Designing a minibinder against exodeoxyribonuclease VII small subunit

The target is the exodeoxyribonuclease VII small subunit from unclassified Elusimicrobiota.

Target sequence: MSCNNKDVGEVLVNEKISYSESFEELSKILDSIEGENVEIDSLALKVKRATELIKILRNKLKKTETEIKEIVKEFEEV

Starting binder: GEKKRRFKRLFRKIIKLAKQLLRELPEEFGDDDDTHEFDDAIYELDFLLEILANGNFPDPDTFFSRLLRAIRRLIKLFLKKLKKKLEKLKKKLQ

Here is the predicted structure of the unmutated complex.
Amino acid sequence: MSCNNKDVGEVLVNEKISYSESFEELSKILDSIEGENVEIDSLALKVKRATELIKILRNKLKKTETEIKEIVKEFEEV
Amino acid sequence: GEKKRRFKRLFRKIIKLAKQLLRELPEEFGDDDDTHEFDDAIYELDFLLEILANGNFPDPDTFFSRLLRAIRRLIKLFLKKLKKKLEKLKKKLQ
């Protein structure tokens, strides 16, 4: 059981199913639009979903950055 | 006919959705990019959307292909930078 990597990973992916699921789903969308036969109807749906996933992933990143800033600031004040 | 009418409706829908995609992209991802790839990809998509918004479609098939590539490139770069940024944050906690 690796404690060092696992502990950090769990903190950064507080909602691990949601982050990993979101990252993987967006990656699948990327793969689906690399083909030559992407239809315009499906592209609209894919872009809409990709935008939702980007927002989710960006918010998770921002939460992680904020938590790290607060930890660092707490050490400086103490 | 009907195919052209559906095609135009979907293009307008894609323009709206792609503009929302651009607004959700973090501009700070370009700050660390020595190659300027992220900013260039944003600029390219924004340029294509401005052309479409003005209603000028010089060749629908060629423009659709460019739009697909621009969207794909942005998503790919976003995922790459997101992964890299999370790895840097992990190092700060170690």

All structures and outcomes here are computed by comparing predicted complexes, and none is measured.

1. Is my colleague right that the E24F, E28S variant binds more poorly than the starting binder? Yes, it is predicted to be far worse, so the start remains the working design. In the binder's first helix, Phe24 keeps glutamate's contact with target Lys55 and backbone hydrogen bond to Arg58, and adds target Thr51. Binder loop position 28 has no lasting contact either way. These contacts do not explain the drop.

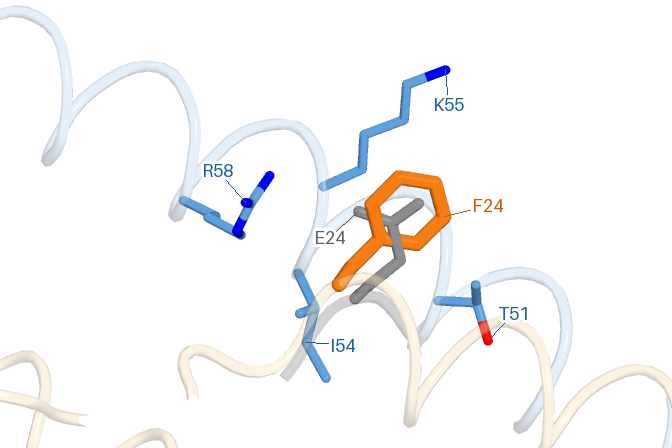
E24F near target Thr51, Lys55 and Arg58, with the old side chain gray, the new one orange and target residues blue. Here and below, any dashes link polar atoms that lie close in one sampled model; only those that persist from model to model count as bonds in the text.

2. What is the predicted effect of E24D, L79F and L86M on binding? Negative. In the binder's third helix, Phe79 adds target Leu30 and Met86 keeps leucine's partners. The shorter Asp24, however, loses target Lys55 and only grazes Arg58, while the adjoining binder loop lets go of target Ile54. That loosening may outweigh the gains.

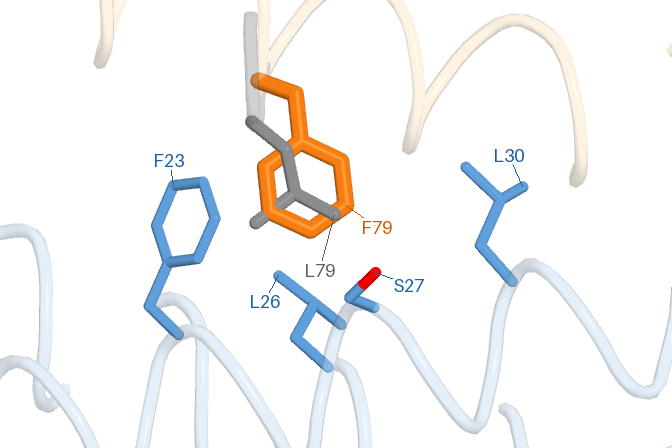
L79F beside target Phe23, Leu26, Ser27 and Leu30.

3. If the E24F, F64K variant were built, would it beat the working design? Probably not; it is predicted to fall far short, with no reliable placement on the target. Binder Phe64 had rested against target Ile40 and Leu43. A charge may suit that greasy patch poorly, but neither edit is tested alone.

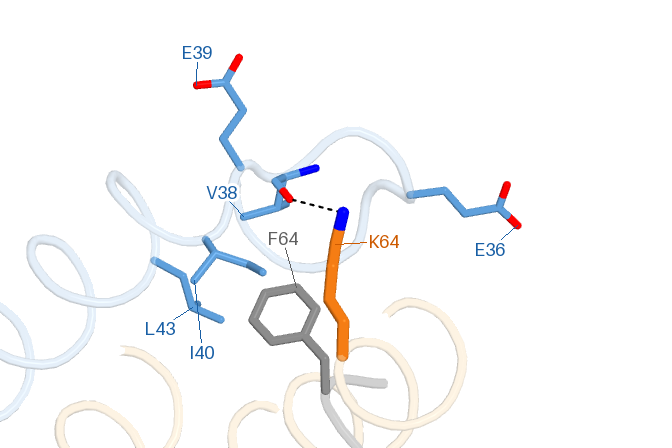
F64K beside target Val38, Ile40 and Leu43.

4. My colleague expects L82I, K90R and K92E to weaken binding; do you agree? Yes, predicted binding is weaker. Binder Ile82 retains target Phe23, Leu57 and Leu61 but loses Tyr19, perhaps because isoleucine branches closer to the backbone. Binder positions 90 and 92 make little or no contact before or after, and the binder's loop loses packing against target Arg58 and Leu61.

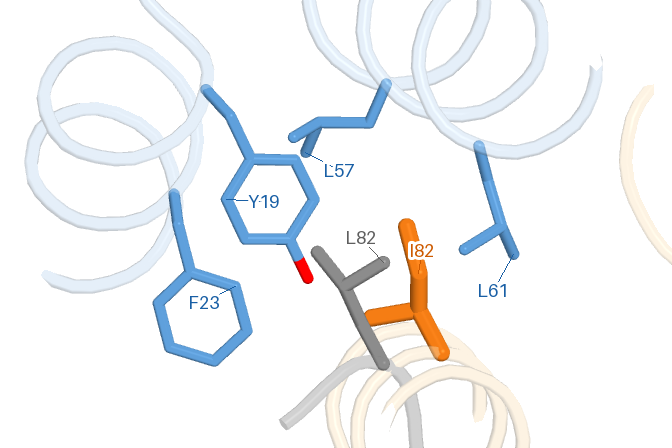
L82I among target Tyr19, Phe23, Leu57 and Leu61.

5. What, briefly, is the modelled effect of F7Y, L17N and K85Y? Positive, and this becomes the working design. Binder Asn17 keeps leucine's packing against target Val47 and Lys48, adding backbone-mediated hydrogen bonds with Ala44 and Thr51. Binder Tyr85 still lies against target Leu61 and now hydrogen-bonds to Glu65, while position 7 only brushes target Ile40 either way. The new polar contacts plausibly help.

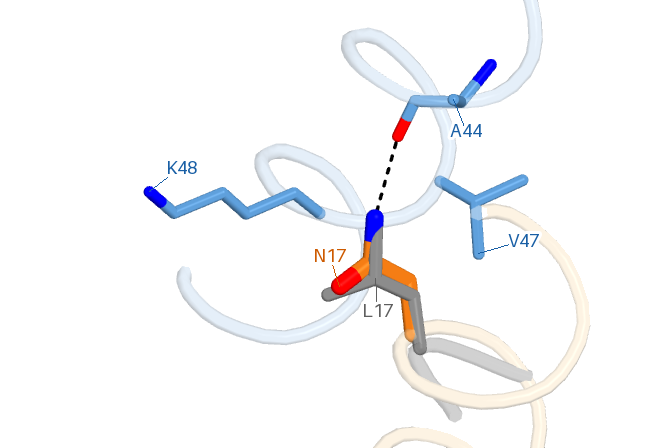
L17N beside target Ala44, Val47 and Lys48.

6. Would a variant with F11W, L68Y and L89S outdo the working design? Probably not; it is predicted to bind far worse, and its position is uncertain. Binder Phe11 had covered target Ile40, and binder Leu68 had met target Ile33, Val38 and Leu43. Larger side chains may crowd that region, while serine probably cannot replace binder Leu89 against target Glu65 and Ile68.

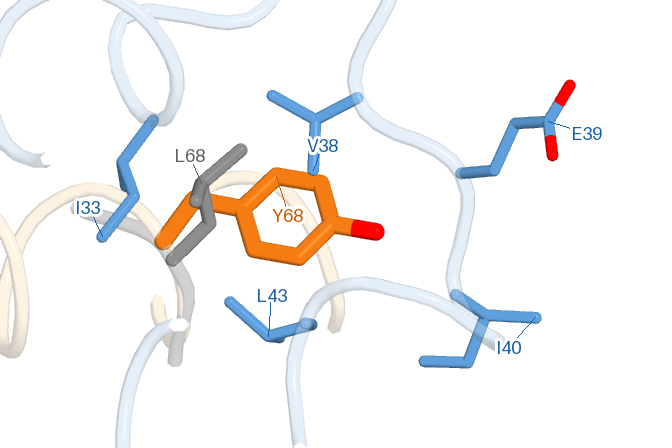
L68Y near target Ile33, Val38 and Leu43.

7. Is it true, as my colleague thinks, that L10K, I14F and R72W impair binding? Yes, severely in the prediction, which finds no dependable arrangement. Binder Leu10 and Ile14 had shared target Ile40, and binder Arg72 had hydrogen-bonded to the backbone of target Ile33. Losing that bond or fitting in bulky aromatics could be responsible.

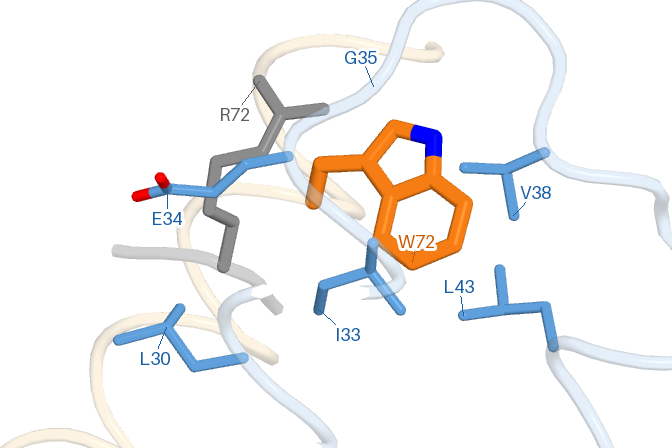
R72W, overlaid on the earlier design's pose, near target Leu30, Ile33 and Glu34.

8. How do L21M, S65E and L86K affect predicted binding? Positively, and all three are carried forward. The binder's flexible Met21 adds target Ala50 to Thr51 and Ile54. Binder Lys86 keeps target Tyr19 and also reaches Leu61, presumably through its hydrocarbon stem, while binder position 65 stays out of contact. Better packing may explain the gain, although some contacts elsewhere disappear.

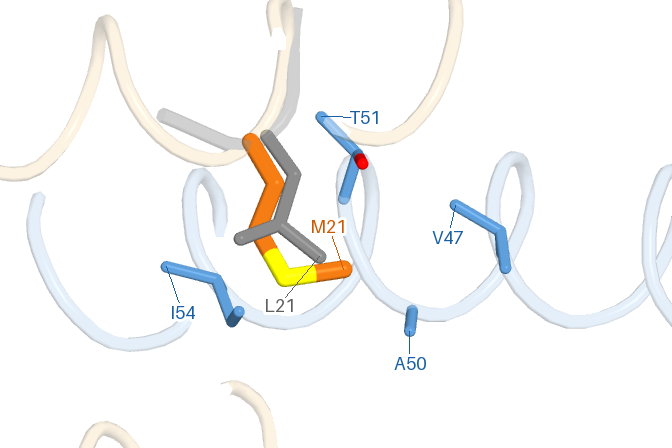
L21M beside target Ala50, Thr51 and Ile54.

9. Suppose F64Y, L79W and L82E were made; would binding improve? Probably not; the prediction is far worse and gives no trustworthy complex. Glutamate puts a charge where binder Leu82 met target Leu57. Tryptophan may overfill the site at target Phe23, Leu26 and Leu30, and binder Tyr64 brings a hydroxyl to a nonpolar patch. Any of these could contribute.

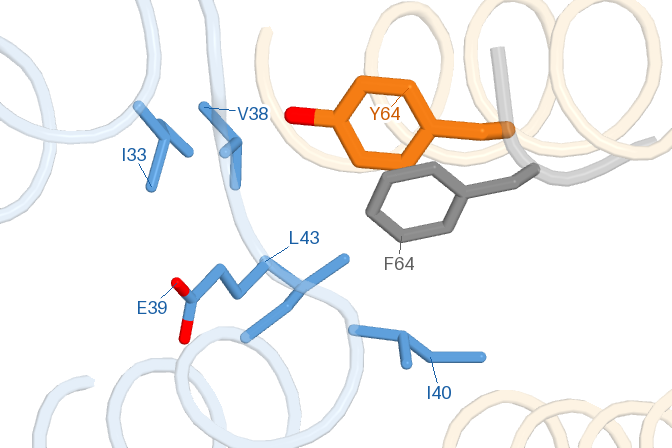
F64Y, overlaid on the earlier design's pose, near target Val38, Ile40 and Leu43.

10. Is my colleague correct that the E24F, L79I variant binds less well? No, it is predicted to bind more strongly and becomes the working design. Binder Phe24 trades a salt bridge with target Arg58 for packing against it, and keeps target Lys55. Binder Ile79 retains target Phe23, Leu26 and Leu30. E24F also appeared in two much poorer variants, so its value seems to depend on the surrounding sequence.

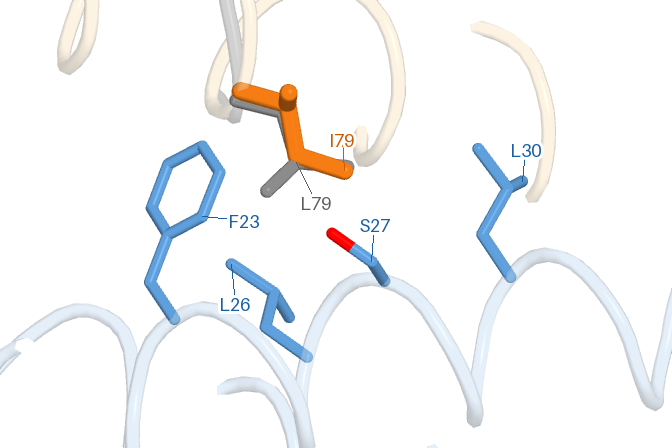
L79I beside target Phe23, Leu26 and Leu30.

11. What is the computed effect of D33E and K92I? Neutral, so neither is kept. Position 33, in the binder's second helix, has no stable target partner either way. Binder Ile92 gains a hydrophobic contact with target Ile68 where lysine only skimmed Glu65, apparently to little benefit.

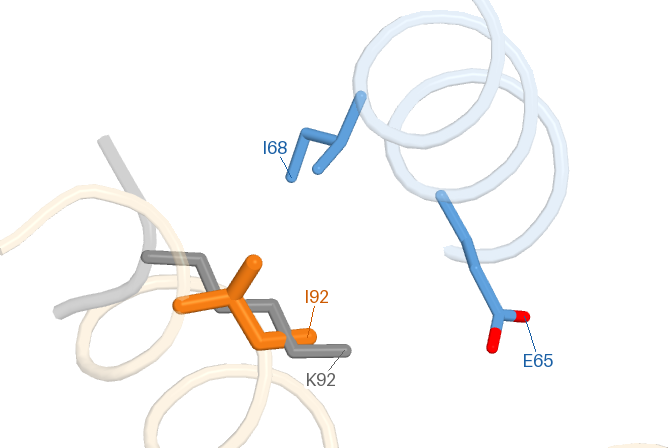
K92I near target Glu65 and Ile68.

12. Once built, would the R5E, E27L, L89I variant come out ahead? Probably not; predicted binding is even, and the working design stands. Binder position 5 remains out of contact, Leu27 forfeits a salt bridge to target Lys62, and binder Ile89 loses target Thr64 and Ile68. A new bridge from binder Lys92 to target Glu65 may compensate.

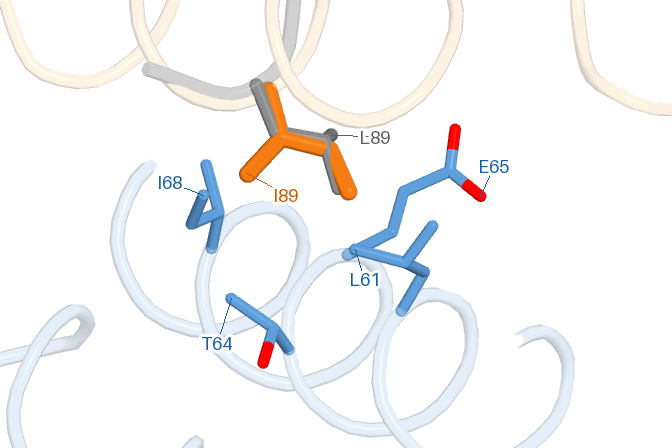
L89I beside target Leu61, Thr64, Glu65 and Ile68.

13. My colleague suspects that L68G and L89A reduce binding; is that so? Yes, the predicted loss is large. Binder Gly68 gives up target Val38 and Leu43. Binder Ala89 loses target Leu61, Thr64 and Glu65 and scarcely reaches Ile68. Both residues seem too small for these sites, and glycine may also destabilize the helix.

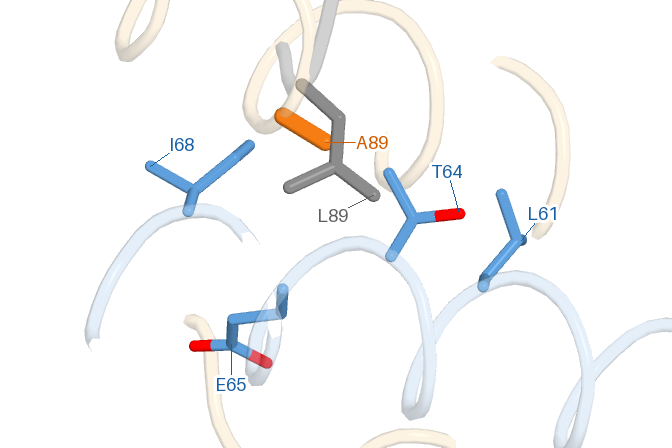
L89A beside target Leu61, Thr64, Glu65 and Ile68.

14. Which word sums up the predicted effect of L10K and F64K? Neutral, and the edits are dropped. Binder Lys10 keeps target Ile40 and forms a salt bridge with Asp41. Binder Lys64 exchanges the ring's packing for a hydrogen bond to the backbone of target Val38. These polar contacts may offset the loss, so neither lysine is necessarily harmful, despite the earlier variants containing them.

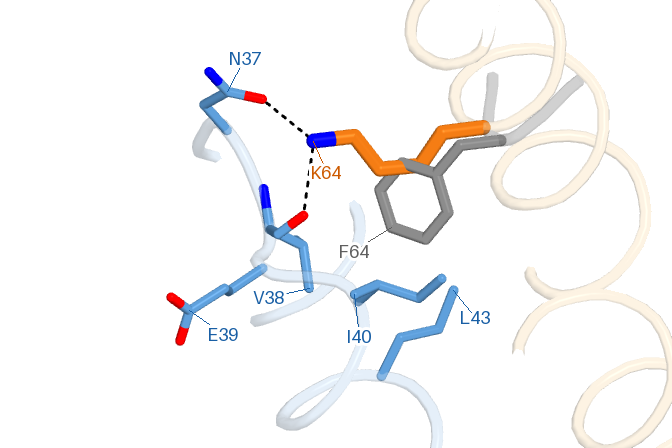
F64K near target Val38, Glu39, Ile40 and Leu43.

15. Assuming F11S, I14Y and L82M were introduced, would the variant beat the working design? Probably not; it is modelled as far worse, without a convincing binding position. Serine removes the ring that met target Ile40, and tyrosine may be too large where binder Ile14 met target Leu43, Ala44 and Val47. The change facing target Leu57 cannot be judged separately here.

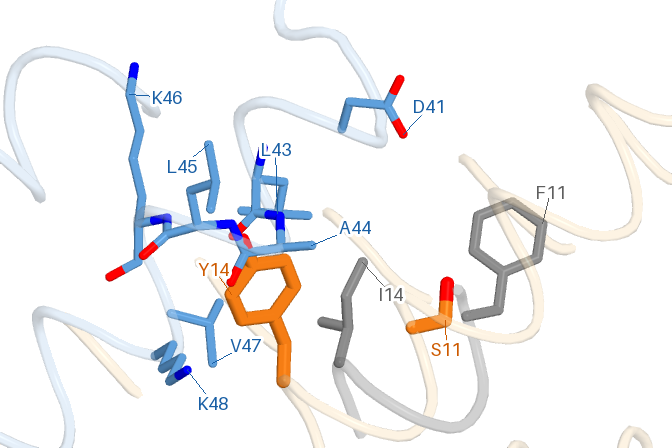
I14Y and F11S, overlaid on the earlier design's pose, near target Leu43, Ala44 and Val47.

16. Does the I14L, L82M variant bind more poorly, as my colleague believes? No, predicted binding is comparable, and the working design stays. Binder Leu14 keeps isoleucine's partners, while Met82 adds target Ile54 and Leu61 to Leu57. Binder Asn17 loses its hydrogen bond to target Thr51. Methionine appears tolerated, which points toward F11S or I14Y in the previous variant's decline.

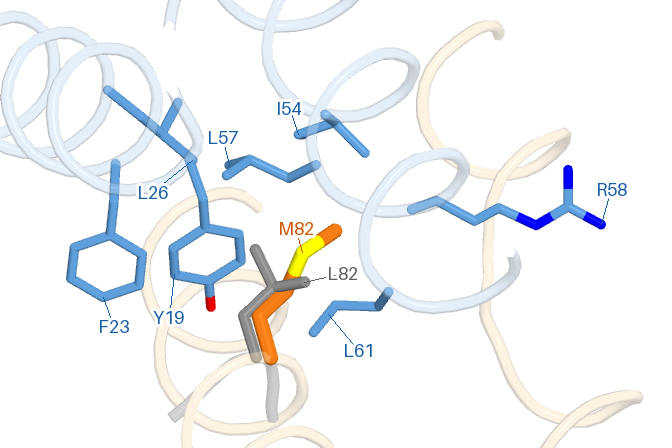
L82M among target Ile54, Leu57 and Leu61.

The best design is variant 10, which carries F7Y, L17N, L21M, E24F, S65E, L79I, K85Y and L86K and is predicted to bind far better than the start.

Final binder: GEKKRRYKRLFRKIIKNAKQMLRFLPEEFGDDDDTHEFDDAIYELDFLLEILANGNFPDPDTFFERLLRAIRRLIKLFIKKLKKYKEKLKKKLQ

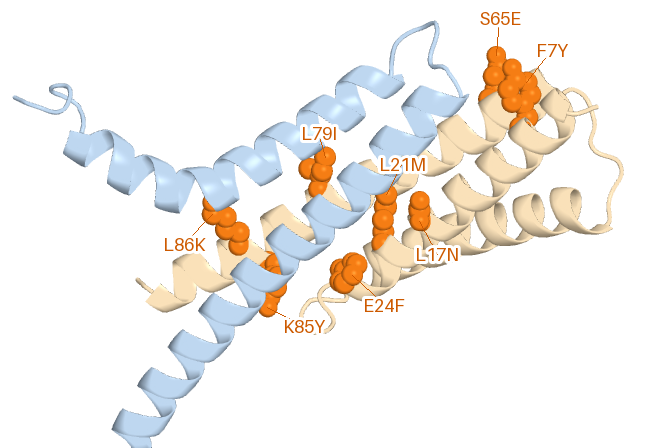
The final complex, with the target pale blue, the binder pale orange and side chains changed from the start as orange spheres.

The predictions favor a binder whose first and third helices cover the target's long hydrophobic face. At one end, binder Phe11, Ile14, Phe64 and Leu68 gather around target Val38, Ile40 and Leu43. Midway, medium-sized nonpolar side chains suit binder positions 21, 75, 79 and 82, facing target Phe23, Leu26, Leu30, Ile54 and Leu57. At the other end, binder Tyr85, Lys86 and Leu89 surround target Leu61.

The favored design also has polar links: binder Asn17, Arg72 and Tyr85 hydrogen-bond with target Thr51, Ile33 and Glu65, respectively. Lysine can be tolerated at binder positions 10 and 64, where it finds polar partners, and Phe24 appears to depend on context.

The predictions disfavor variants with aromatics at binder positions 14, 68, 72 or 79, glutamate at 82, tryptophan or serine at 11, or very small residues at 68 and 89. Because the edits always came in combination, each single-position preference is an inference.